Designing a minibinder for a Bifidobacterium transferase

The starting design was a helical minibinder of 94 residues that could not be placed on its target with any confidence. That target was a 4'-phosphopantetheinyl transferase domain-containing protein from Bifidobacterium. All structures and effects on binding described here were predicted by computer, not measured in a laboratory.

Target sequence: MRIGCDLMNMSRLDGITLDDSDPFIRRTFTIDEIAAADRADDVRRYYAKVFSIKESVYKTLRIDDTRRVVLEAQLGRSLSFRDIRVELVRDWPTASLADDLAAALGGVRSCEVSVSYDGDLVMSTAVVDFLG

Starting design: MTLEERVRILVEALMENNGGKLTEEQLDKIVKYAAGKIEENAERGEVDDAATILDELRALAAENGIDGISEQTLRKLAEMVEDYAFDDIWFRRR

This is the structural model for those sequences.
């Protein structure tokens, strides 16, 4: 079982066009996440929350440069934050890993996430329980 | 691990997964192109999209008579080059 957390200021998203025309958005978020953001009352905060959750989950994976290369070689593809999929319902997030990535990590029993904000600050936590 | 070493490992893995074959010279050309593209994009602060990279990879293969690499492998490599360039910019420039 591993814990990750992330604290970010929404200003980190400054200069990013917050829709699917922006390369950072297209590469970091799934089509479903972008669609959900378009319906959110506060699109910028929505993206900040989802991005922070992805960062928290990623930290639980403990992927340094060497392990990243080994994993990507095993997968036959690069890793992406789209591999961490997030759904937000009234700030009740759920998250999951892409199936092939979860398998390469030895299997995931559970992935629990939480998010909160105050003003421009967003904080998230993740607890991931691995099978192996 | 250098960028070129990382890219070489990924190209070799893609080739093994898809059953193609490259000579060492052909592999070196593909690896040098991909690593160079990632570095050039990062220095410029803009990422070429995977479709553009794929067209350039196709041209490189044609110009050098490289026929041991599949279209699927070229697509996967183009996507990986795009991803690496983006990750480099995100960590260095933001």
């Amino acid at each position: 079982m591993r814990i990750g957390c992330d604290l970010m200021n929404m200003s980190r998203l400054d200069g990013i066009t917050l829709d699917d025309s922006d390369p950072f958005i297209r590469r970091t978020f799934t089509i479903d996440e972008i669609a959900a953001a378009d319906r959110a009352d506060d699109v910028r905060r929505y993206y900040a929350k989802v991005f922070s959750i992805k960062e928290s989950v990623y930290k639980t994976l403990r992927i340094d440069d060497t392990r990243r290369v080994v994993l990507e070689a095993q997968l036959g593809r690069s890793l992406s934050f789209r591999d961490i999929r997030v759904e937000l319902v009234r700030d009740w997030p759920t998250a999951s890993l892409a199936d092939d990535l979860a398998a390469a990590l030895g299997g995931v029993r559970s992935c629990e996430v939480s998010v909160s904000y105050d003003g421009d600050l967003v904080m998230s936590t993740a607890v991931v329980d691995f099978l192996g | 691990m250098t960028l070129e070493e990382r890219v070489r490992i990924l190209v070799e893995a893609l080739m093994e997964n898809n059953g193609g074959k490259l000579t060492e010279e052909q592999l070196d050309k593909i690896v040098k192109y991909a690593a160079g593209k990632i570095e050039e994009n990062a220095e410029r602060g803009e990422v070429d999209d995977a479709a553009t990279i794929l067209d350039e990879l196709r041209a490189l293969a044609a110009e050098n008579g490289i026929d041991g690499i599949s279209e699927q492998t070229l697509r996967k490599l183009a996507e990986m080059v795009e991803d690496y360039a983006f990750d480099d910019i995100w960590f260095r420039r933001r």

Each new design was made by substituting binder residues in the best design so far.

1. V47L/E79D was predicted to improve binding. The binder now had a defined position, with D79 in helix 4 forming a salt bridge to target R27 and loop residue L47 just grazing target P23. Neither substitution could be credited alone, and both were carried forward.

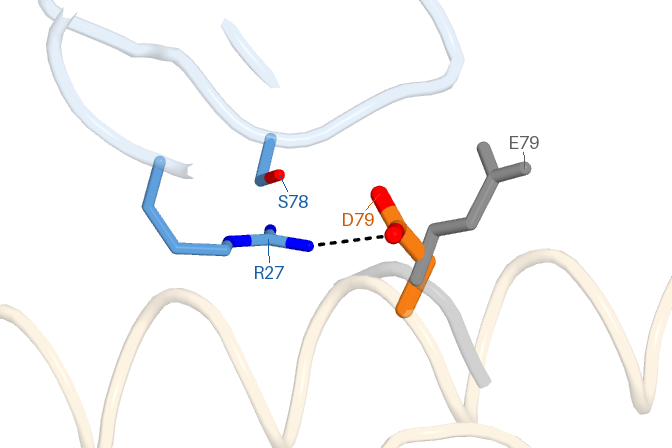
E79D beside target R27 and S78, with the old side chain in gray, the new one in orange and target residues in blue. In every panel, a dashed line is a polar contact in that particular model; the discussion ignores those that don't recur across predictions.

2. Y84D made the modelled interaction much weaker. The helix 4 tyrosine had rested against target E72 and hydrogen-bonded to it. Aspartate removed the ring and introduced a charge that E72 would probably repel, and the binder's placement became uncertain.

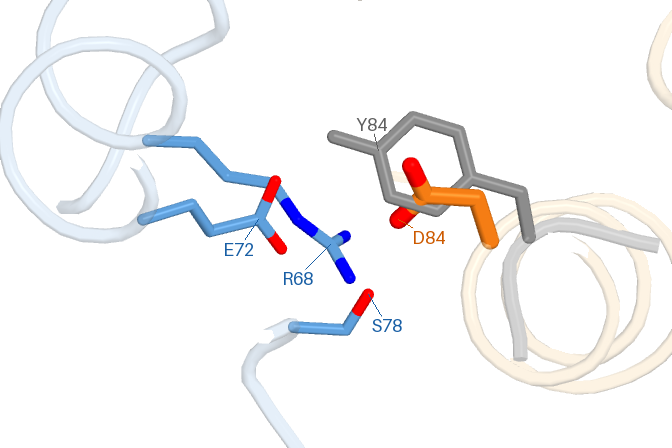
Y84D with target R68, E72 and S78.

3. F91L was predicted to be harmless, but brought no gain and was not kept. Leucine at this helix 4 position touched target F51 and F81 as phenylalanine had, suggesting that either hydrophobic side chain could serve.

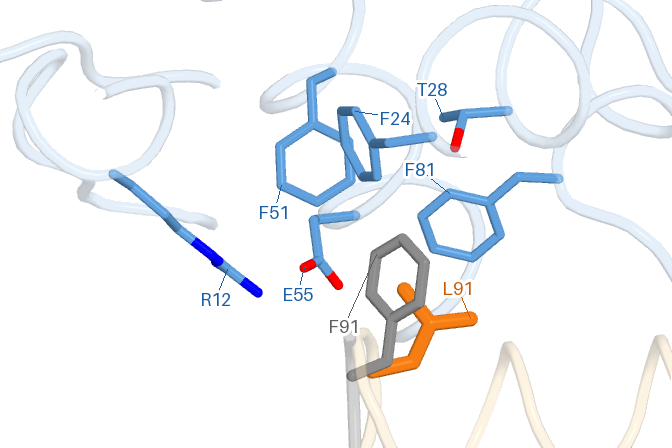
F91L among target residues including F24, F51 and F81.

4. L10P/E82Q was predicted to impair binding. L10 in helix 1 had leaned on target E72, while E82 in helix 4 had formed salt bridges with target R26 and R27. The new design had no reliable placement, perhaps because proline disrupts helices, because glutamine lacks the charge, or both.

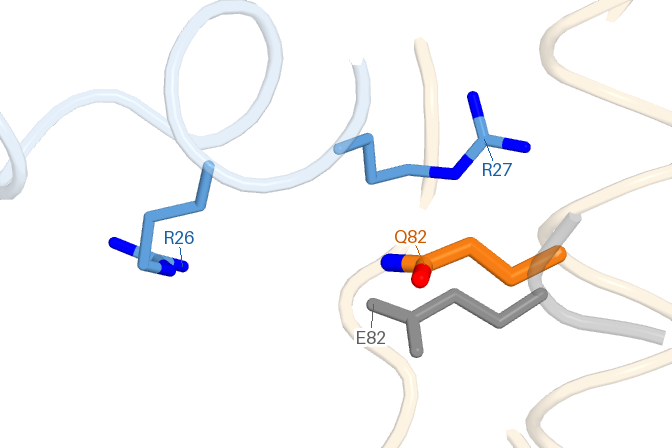
E82Q next to target R26 and R27.

5. With D83Q, the modelled interaction got much stronger. This helix 4 position traded a salt bridge to target R27 and a hydrogen bond to target S78 for a hydrogen bond to R27 and close contact with R27, S78 and S80. Binder L47 and F86 also settled against target P23. The longer, neutral side chain apparently fitted this surface better, and it was kept.

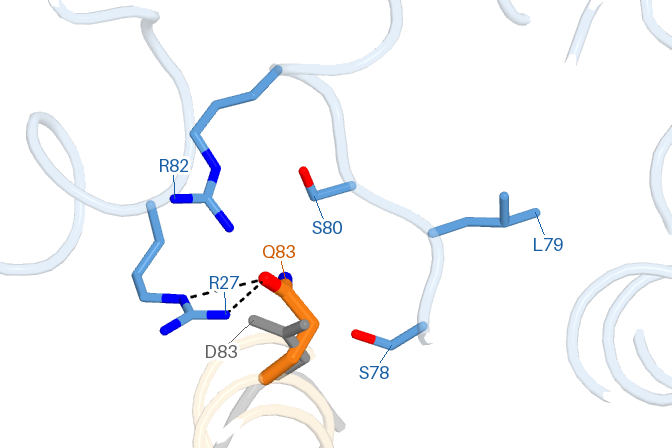
D83Q with target R27, S78, L79, S80 and R82.

6. D87W was predicted to be very harmful. The helix 4 aspartate had formed a salt bridge with target R68, whereas tryptophan lay against target Y58, R68 and F81. Binder R94 gained a salt bridge to target D6, but L47 lost its contact with target P23 and E82 its bridge to target R26. The added bulk probably shifted the binder, besides costing a useful charge pair.

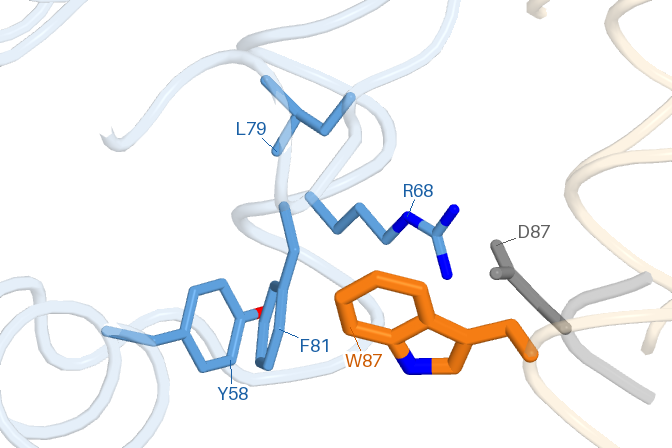
D87W with target Y58, R68, L79 and F81.

7. E82S/Y84E greatly weakened the modelled interaction. Serine offered a hydrogen bond to target R27 in place of the salt bridges to R26 and R27, and E84 put a negative charge beside target E72. Binder L14 and F86 also lost their contacts with target G76 and P23, respectively. Either substitution could have contributed.

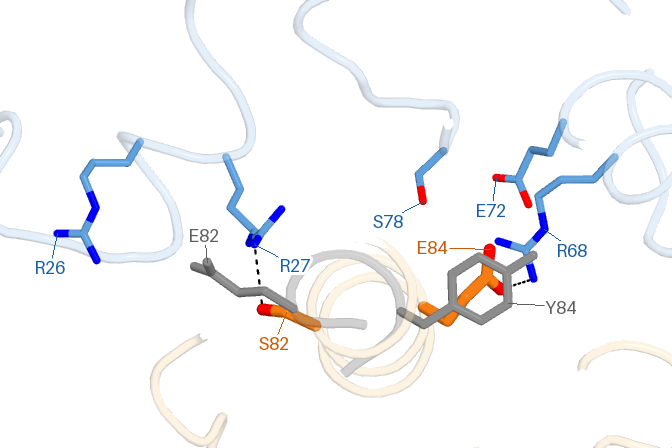
Y84E and E82S with target R26, R27, R68, E72 and S78.

8. Y84F was predicted to impair binding severely. Without its hydroxyl, the ring gave up target E72 and lay against target S78, while binder R6 came close to the like-charged target R68. Since only the hydroxyl had been removed, its hydrogen bond to E72 was probably an important anchor.

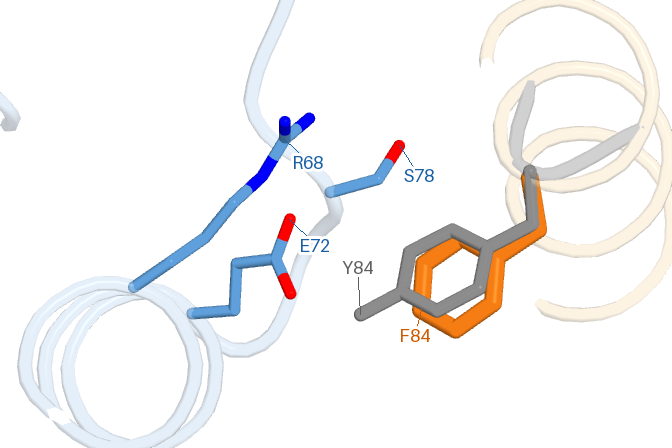
Y84F beside target R68, E72 and S78.

9. N17K/D49P was predicted to be helpful. In helix 1, N17 had only brushed target A73, L75 and G76, while the longer lysine lay along L75 and G76 and hydrogen-bonded to the backbone of target Q74. Loop position 49 had no lasting target contact before or after, although proline may have stiffened the loop. Their effects were not separated, and both joined the best design so far.

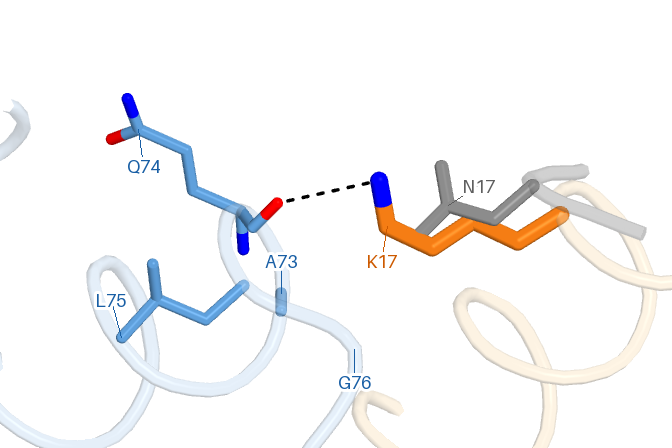
N17K alongside target A73, Q74, L75 and G76.

10. After L10V/Y84R, the modelled interaction was far weaker. L10 had covered target E72 and A73, but the shorter valine hardly reached E72. R84 found no stable partner, even though its charge might have suited that glutamate. Elsewhere, binder D79 gained a hydrogen bond to target S78, and M1 lost contact with target V69.

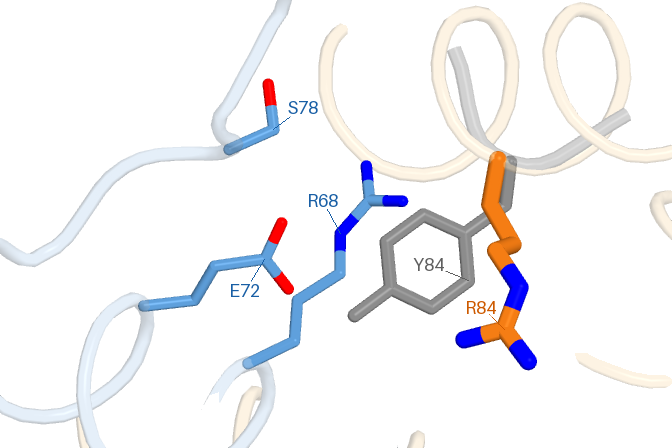
Y84R with target R68, E72 and S78.

11. M1Y left predicted binding about the same and was not carried forward. At the binder's N-terminus, tyrosine kept methionine's contact with target V69 and added target T66. Binder L10 and Y84 also gained contacts, but R6 approached the like-charged target R68 and R94 lost its salt bridge to target E55. The gains and losses may have cancelled.

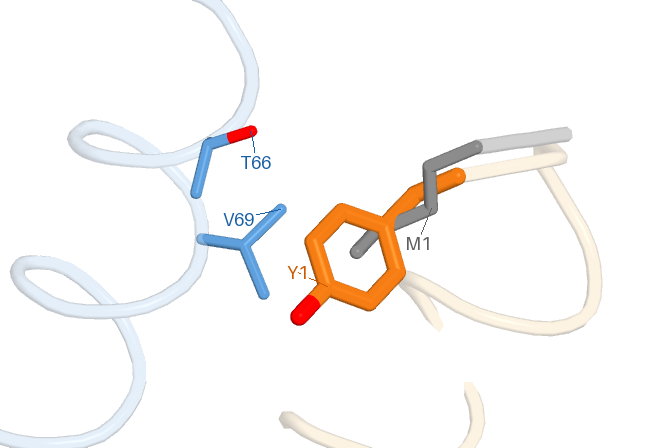
M1Y near target T66 and V69.

12. A13G/F86L was predicted to be harmful. Glycine in helix 1 retained little of alanine's contact with target A73, and leucine in helix 4 reached target F24 and R27 but no longer P23. Binder E82 also lost its bridge to target R26. New contacts from binder R6, L10 and D79 apparently did not make up for the smaller side chains.

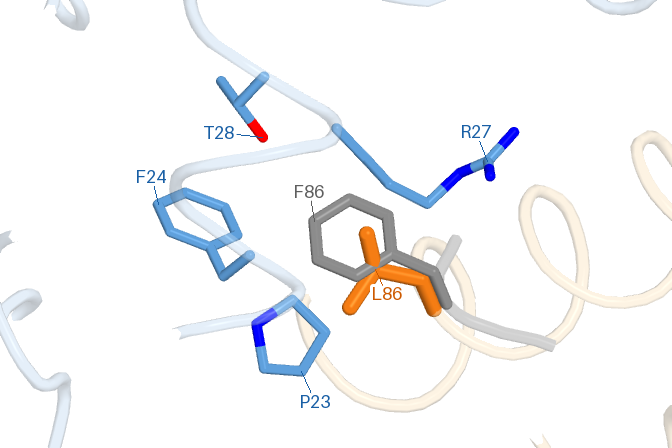
F86L with target P23, F24, R27 and T28.

13. D87G/R94Q was predicted to impair binding greatly, leaving the binder without a dependable placement. D87 had paired with target R68, and the terminal R94 with target E55, despite also lying against the like-charged target R12. Both binder charges were removed together, and glycine may also have loosened helix 4.

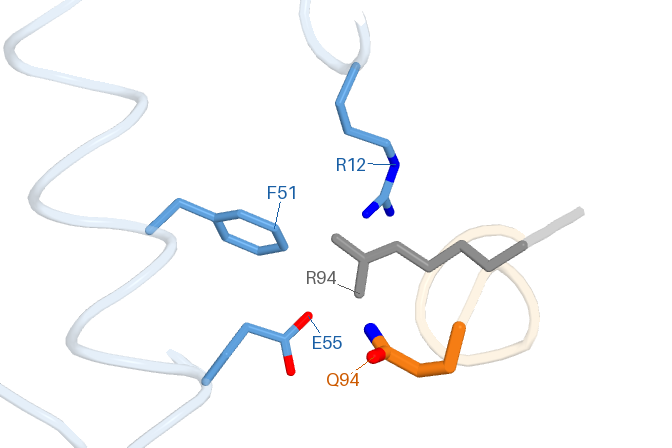
R94Q, laid onto the earlier design's pose, with target R12, F51 and E55.

14. R6Y made the modelled interaction much weaker. Tyrosine in helix 1 kept arginine's contact with target V69 and added a hydrogen bond to target E72, while binder M1 came away from V69. These contacts did not explain so large a drop.

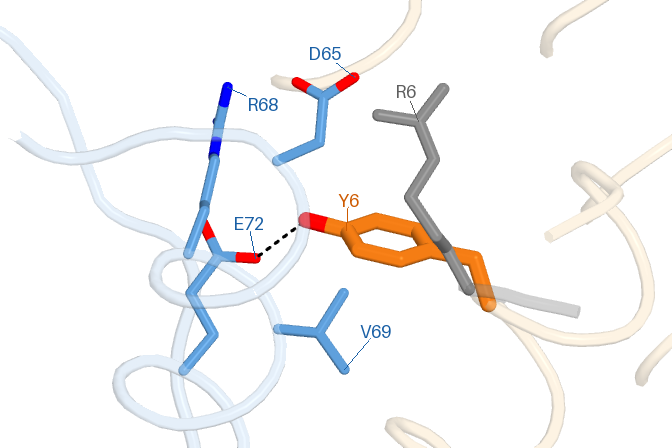
R6Y with target D65, R68, V69 and E72.

15. M80Q/E82Y was predicted to be very harmful. In helix 4, M80 had rested on target S78, and E82 had paired with target R26 and R27. The binder could no longer be placed confidently. Losing the acid was a plausible cause, though position 82 was never changed alone.

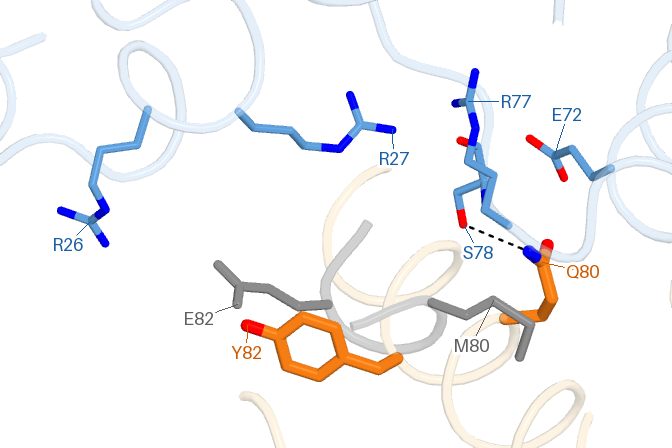
E82Y and M80Q with target R26, R27, E72, R77 and S78.

16. With F86H, the modelled interaction got weaker. Like leucine before it, histidine touched target F24 and R27 but missed P23, and binder R6, L10 and D79 gained the same contacts as in that design. This suggested that the patch preferred phenylalanine's larger, nonpolar ring.

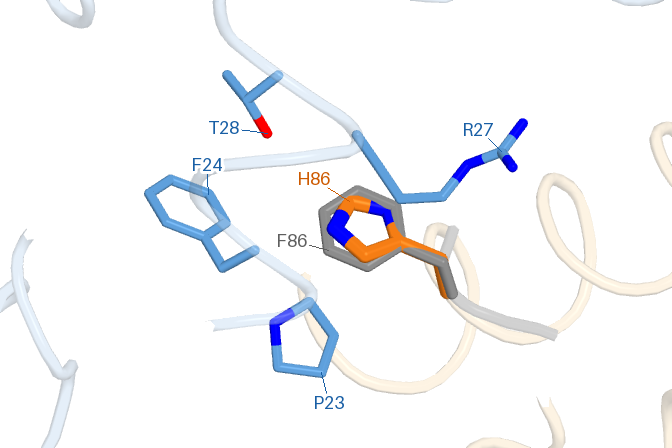
F86H beside target P23, F24, R27 and T28.

17. R6K was predicted to improve binding and was kept. Lysine preserved the contact with target V69 and added a salt bridge to target D65. Binder L10 also reached V69, K17 settled against target Q74, and D79 hydrogen-bonded to target S78. Because the charge was unchanged, the benefit probably came from how the slimmer lysine positioned it.

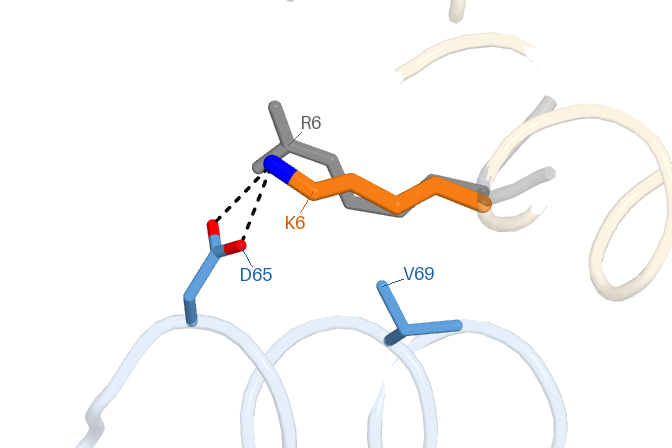
R6K with target D65 and V69.

The best design overall was design 17, which carried R6K/N17K/V47L/D49P/E79D/D83Q. It had a confidently modelled interface and was predicted to bind far better than the start.

Final design: MTLEEKVRILVEALMEKNGGKLTEEQLDKIVKYAAGKIEENAERGELDPAATILDELRALAAENGIDGISEQTLRKLADMVEQYAFDDIWFRRR

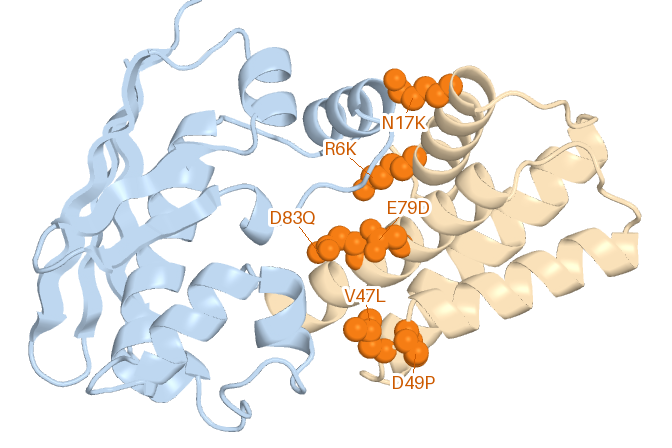
The whole final complex, with the target in pale blue, the binder in pale orange and side chains that differ from the start as orange spheres.

The predictions favored a binder that met this target mainly with helices 1 and 4. On helix 4, acidic side chains answered the target's arginines: D79 paired with R27, E82 with R26 and R27, and D87 with R68. More negative charge was not always better, since neutral glutamine was strongly preferred to aspartate at binder position 83. Position 84 called for tyrosine, with its hydroxyl bonded to target E72, and position 86 for phenylalanine spanning target P23, F24 and R27. Binder M80 lay against target R77 and S78, and W90, which was never varied, against target I16 and F24.

On helix 1, the favored arrangement had lysine at position 6 for target D65 and at position 17 for the backbone of target Q74. Between them, the binder's nonpolar I9, L10, A13 and L14 covered the target surface from V69 to G76. Loop residue L47 added a contact with target P23.

The predictions argued against replacing binder Y84, even with phenylalanine, and against tyrosine at position 6, histidine at 86 or tryptophan at 87. Designs that removed the acid at 82, shortened L10, or put proline or glycine into the interface helices also fared worse, although those substitutions always came paired with another.